A nanobody against a RelE/ParE family toxin

The nanobody covered a surface made of an N-terminal strand and two neighbouring helices on a type II toxin-antitoxin system RelE/ParE family toxin. Acidic side chains lined the helices, with hydrophobic ones beside them and along the strand. All structures and outcomes described here were predicted by a structural model and remain unverified by experiment.

Target sequence: MRTIVFTPDAHDDIDTAHHWYEQRRAGLGATFESAIEAALAQVQRAPERLPLTVEPFRRVAVRRFPHHIYYRFDAQRIVVLLVFRTAQDPAKALGRLSAH

Starting nanobody: QVQLVESGGGLVQPGRSLRLSCAASGYKRRILFSAWYRQAPGKQRELVASILFLGTAEYADSVKGRFTISRDNGKNTVYLQMNSLKPEDTAVYYCNVGLGDYWGQGTQVTVSS

Residues are numbered sequentially along each chain, without an antibody numbering scheme. The binder's CDR1 lay against the strand and the helix carrying the target's H11, while CDR2 met the helix carrying the target's E37. Each trial mutated the working design, the best so far, and was compared with it.

The first trial made L32F in CDR1 and G100V in CDR3. The leucine had packed against the target's F6 and H11, and the glycine had grazed its R77. In the model, the pair appeared to compromise binding severely. F32 additionally reached the target's I14 and V100 met its V5, but CDR2 lost hydrogen bonds to the target's Q44 and E37. The extra bulk may have disturbed the seating of that loop.

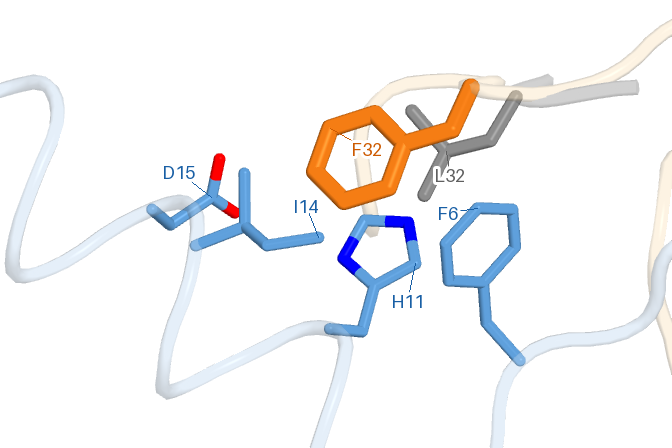
L32F near the target's F6, H11, I14 and D15, with the old side chain gray, the new one orange and target residues blue. Throughout, dashed lines are the polar contacts of just the one model drawn; the text counts only contacts that most of the models share.

The second trial combined R30H, L32H and L52K. R30 had formed salt bridges with the target's D15 and E33, L32 had lain on its F6 and H11, and L52 in CDR2 had packed against its E37 and L40. The predicted outcome was a large loss of binding. The model could not place the variant reliably. Giving up a positive charge while making hydrophobic contacts polar probably removed too much support.

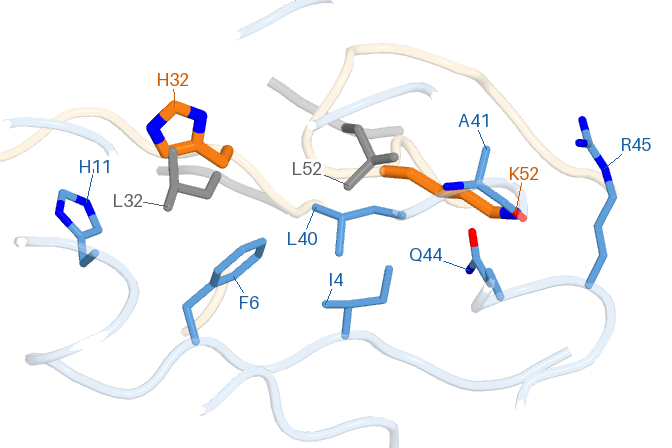
L52K and L32H, laid onto the earlier design's pose, with the target's F6, H11, L40 and Q44.

The third trial made R29G, T56S and E58N. In CDR1, R29 had rested on the target's P8 and H11 and paired with its D12. In CDR2, T56 had hydrogen-bonded to the target's E37, and E58 had paired with its R45. Predicted affinity was greatly compromised. No dependable arrangement of the complex emerged, perhaps because both loops had lost salt bridges together.

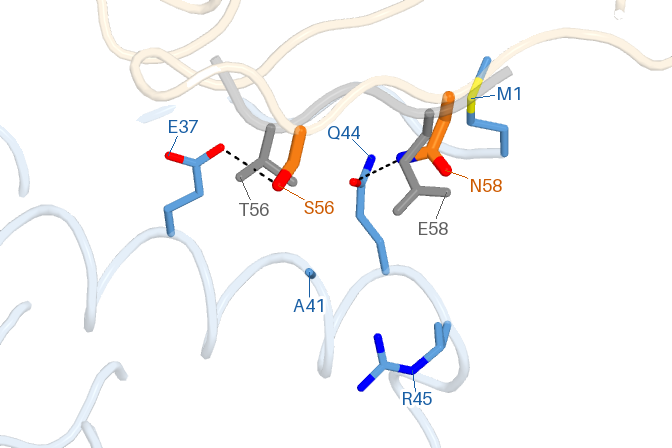
T56S and E58N near the target's E37, Q44 and R45.

The fourth trial made R29K and F33M in CDR1. R29 had touched the target's P8, H11 and D12, and the ring of F33 had covered its T3 and I4. With these mutations, the target was expected to find the nanobody a looser partner. K29 kept the salt bridge but left P8, and M33 touched only I4. Preserving charge and hydrophobicity seemed insufficient without the flat surfaces of the original side chains.

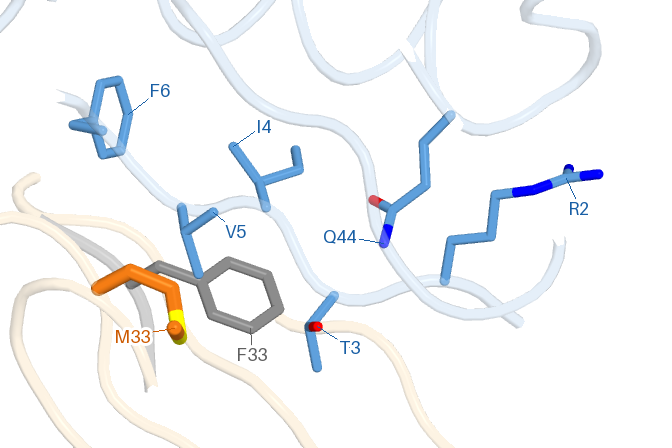
F33M beside the target's T3, I4 and F6.

The fifth trial combined F33W, L52I and T56P. F33 had lain on the target's T3 and I4, L52 on its E37 and L40, and T56 had bonded to E37. The working design remained by far the better predicted binder. W33 and I52 extended their packing to the target's F6 and I4, respectively, but position 56 lost its hydrogen bonds. Proline has neither a backbone NH nor a hydroxyl to offer a carboxylate, a likely part of the cost.

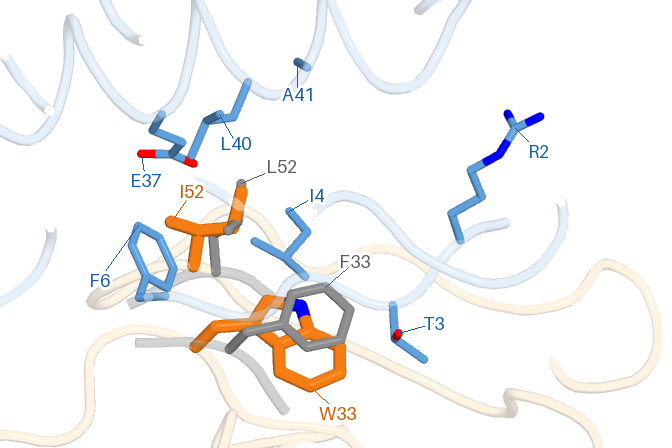
F33W and L52I among the target's T3, I4, F6, E37 and L40.

The sixth trial made R30E, L54V and G98P. R30 had bridged the target's D15 and E33, L54 in CDR2 had packed on its E33, S34 and E37, and G98 in CDR3 had skimmed the strand. The modelled changes appeared to weaken binding sharply, and the variant's position on the target became uncertain. A glutamate between acidic residues should be repelled, although the shorter valine or rigid proline could also have contributed.

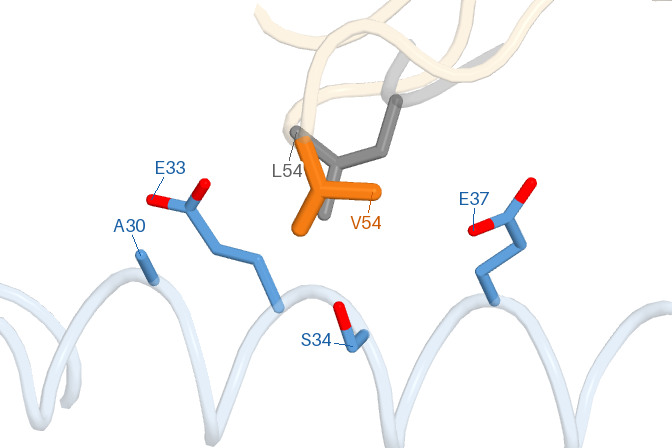
L54V beside the target's A30, E33, S34 and E37.

The seventh trial made T56N, E58K and G100D. The threonine had bonded to the target's E37, the glutamate had paired with its R45, and the glycine had barely reached its R77. The computed result was a loss of binding. D100 gained a salt bridge to R77, but N56 lacked the side-chain bond to E37 and K58 brought a positive charge close to R45. These costs plausibly outweighed the new pairing.

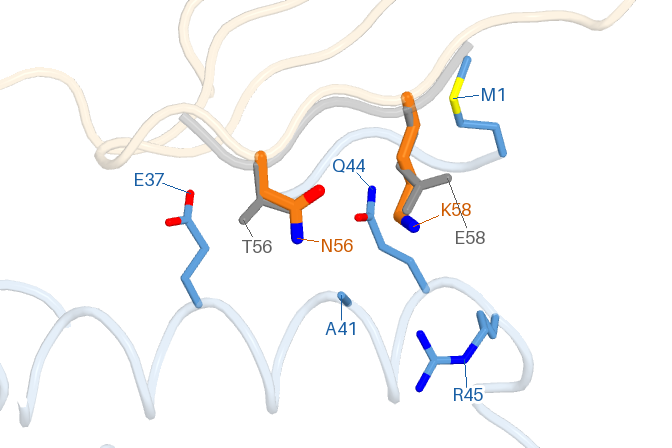
E58K and T56N near the target's E37, A41, Q44 and R45.

The eighth trial combined R29G, F33Y and E58N, at positions that had contacted the target's P8, H11 and D12, its T3 and I4, and its R45, respectively. Predicted affinity fell. Y33 hydrogen-bonded to T3 and the backbone of I4, and N58 bonded to the target's Q44, but G29 made no lasting contact. The new polar bonds apparently did not repay the lost packing and salt bridges.

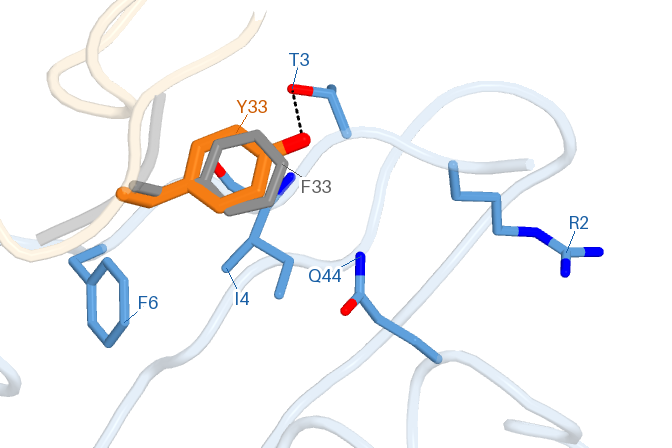
F33Y beside the target's T3, I4 and F6.

The ninth trial made L52I, L54F and Y59N, all in CDR2. L52 had touched the target's E37 and L40, L54 its E33, S34 and E37, and Y59 had just brushed its M1. The target was predicted to find this variant a much looser partner. I52 lost L40, F54 scarcely reached E37, and the backbone bonds to E37 from binder positions 53 and 54 disappeared. The loop probably no longer sat closely against the helix.

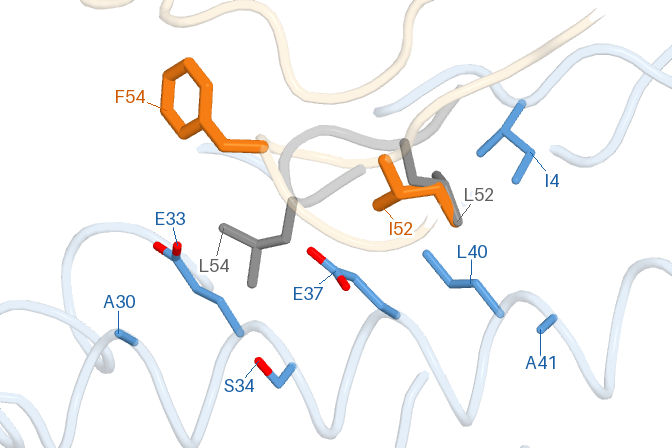
L52I and L54F near the target's E33, S34, E37 and L40.

The tenth trial combined F33Y, L54R and E58A. F33 had covered the target's T3 and I4, L54 had lain along its E33, S34 and E37, and E58 had paired with its R45. The variant was predicted to outperform the working design, and so replaced it. Y33 bonded to T3 and reached the target's F6. R54 kept the backbone bond to E37, extended to the target's A30 and formed a salt bridge with E33. Together these gains seemed to cover the lost pairing with R45.

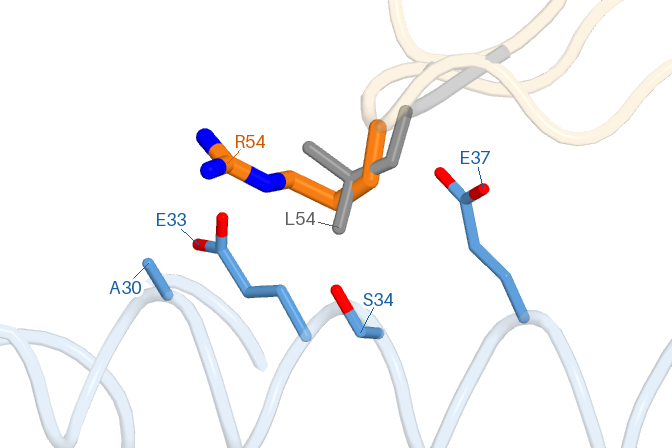
L54R beside the target's A30, E33, S34 and E37.

The eleventh trial made R29T, L32R and L99K. R29 had engaged the target's P8, H11 and D12, L32 had packed on its F6 and H11, and L99 in CDR3 had no persistent contact. In the model, binding appeared badly compromised, with no trustworthy placement of the nanobody. Removing a salt bridge and pressing a charge against aromatic packing partners were both plausible causes.

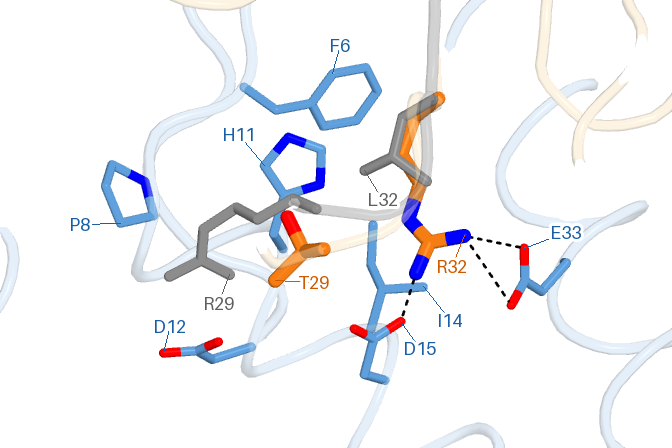
L32R and R29T near the target's F6, P8, H11 and D12.

The twelfth trial made L32F, F53A and L99K. L32 had touched the target's F6 and H11, F53 in CDR2 had packed on its I14, E33 and E37, and L99 had been free. The predicted outcome was a steep loss of binding. F32 spread onto surface vacated by F53, and K99 paired with the target's D12. The whole nanobody shifted, however, and its R29 left the target's P8 and H11. The new contacts probably came at the expense of the original fit.

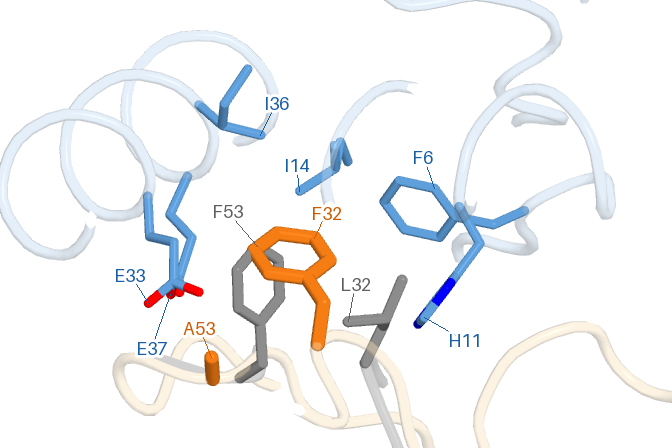
L32F and F53A among the target's F6, H11, I14, E33 and E37.

The thirteenth trial made F53R and G100E. F53 had packed on the target's I14, E33 and E37, with a backbone bond to E37, while G100 had made no steady contact. Predicted affinity improved, and both mutations entered the working design. R53 retained only the backbone bond, and E100 formed a salt bridge with the target's R77. That pairing may have helped, as may a positive charge near the acidic helix, but the effects were not separated.

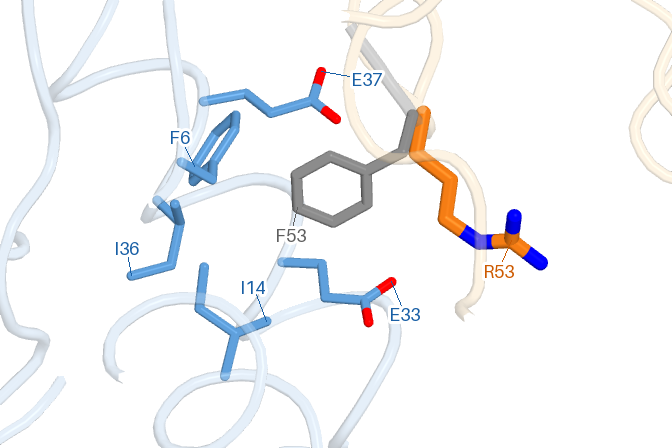
F53R near the target's I14, E33 and E37.

The fourteenth trial made R29G and A57T. R29 had packed on the target's P8 and H11 and paired with its D12, whereas A57 in CDR2 had no regular partner. The target was expected to hold this variant far more loosely. Neither new residue kept a contact, which pointed to the missing arginine as the likelier cause.

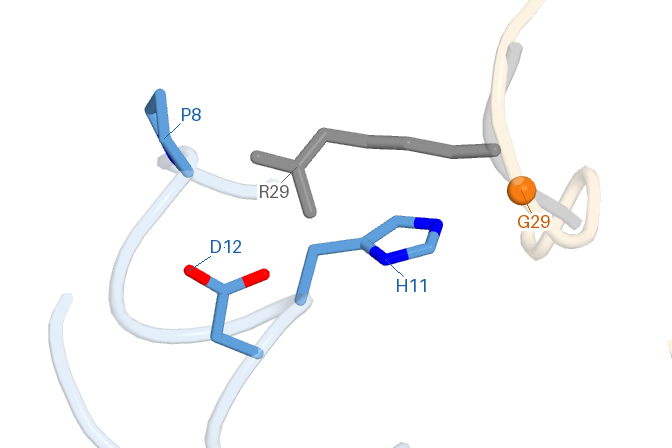
R29G beside the target's P8, H11 and D12.

The fifteenth trial combined R54Y, A57T and L99D. R54 had lain along the target's A30, E33, S34 and E37, while A57 and L99 had no stable contacts. The working design was outperformed in the prediction, and all three mutations were carried forward. Y54 kept most of the packing and hydrogen-bonded to E33, and the binder's G55 regained a backbone bond to E37. The hydroxyl may have suited this acidic surface. T57 and D99 made no steady contacts, leaving their contribution unexplained.

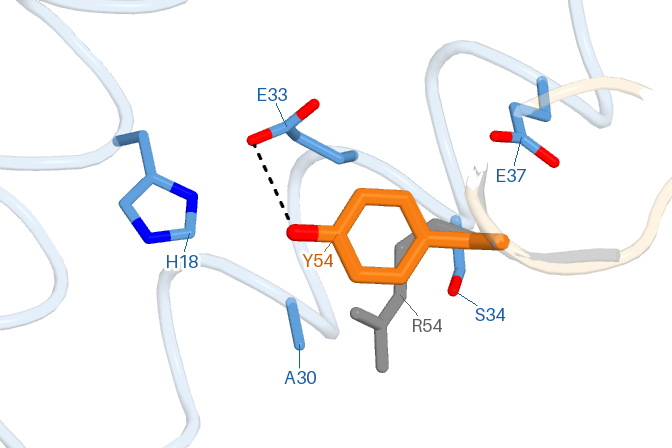
R54Y beside the target's A30, E33, S34 and E37.

The sixteenth trial made T56S and A58P. T56 had packed on the target's E37 and bonded to it through backbone and side chain, and A58 had grazed its M1 and Q44. The pair appeared to reduce modelled binding greatly. P58 packed on M1, but S56 hardly touched E37 despite keeping a hydroxyl. Threonine's methyl group may have oriented that bond, or the proline may have distorted the loop.

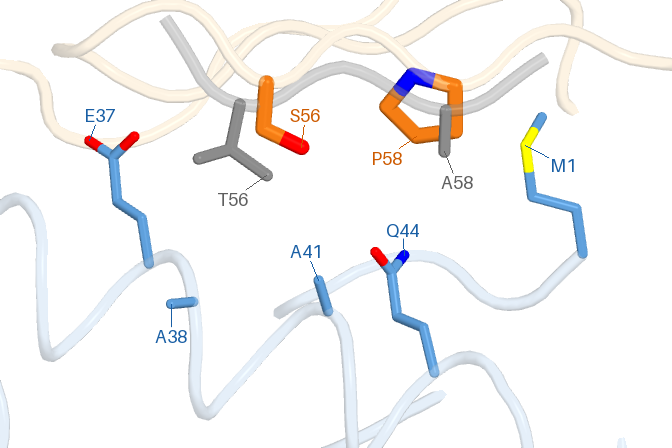
T56S and A58P near the target's M1, E37 and Q44.

The best design came from the fifteenth trial and was predicted to bind far better than the starting nanobody, with a confidently modelled interface. It carried F33Y, F53R, L54Y, A57T, E58A, L99D and G100E.

Final nanobody: QVQLVESGGGLVQPGRSLRLSCAASGYKRRILYSAWYRQAPGKQRELVASILRYGTTAYADSVKGRFTISRDNGKNTVYLQMNSLKPEDTAVYYCNVGDEDYWGQGTQVTVSS

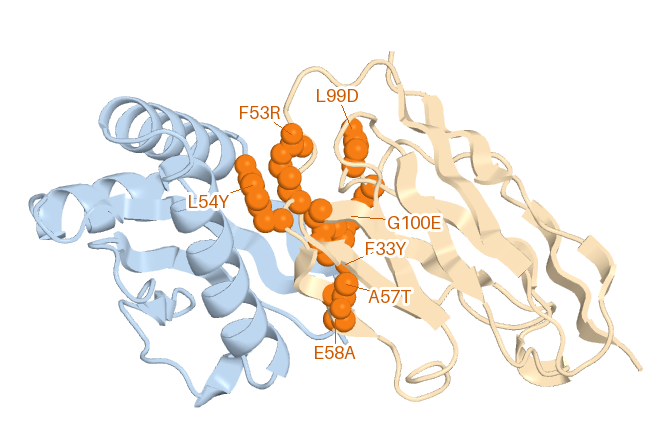
The final complex, with the target pale blue, the binder pale orange and side chains that differ from the start as orange spheres.

The predictions favored arginines at binder positions 29 and 30, facing the target's D12, D15 and E33, and leucines at 32 and 52, packing around its F6. Tyrosine suited binder position 33 on the strand, and glutamate at 100 reached the target's R77. The target's E37 was the hub for CDR2, bonding to the backbone of binder residues 53 to 56 and the hydroxyl of T56. At binder position 54, the favored side chains were long and able to donate a hydrogen bond to the target's E33.

The predictions argued against replacing the binder's R29, R30, L52 or T56, putting bulk or charge at 32, or placing a positive charge at 58 near the target's R45. Because mutations always came in groups, these preferences remained inferences. Across the trials, added contacts tended to help predicted binding only when the arginine pairings and the hydrogen bonding around the target's E37 largely survived.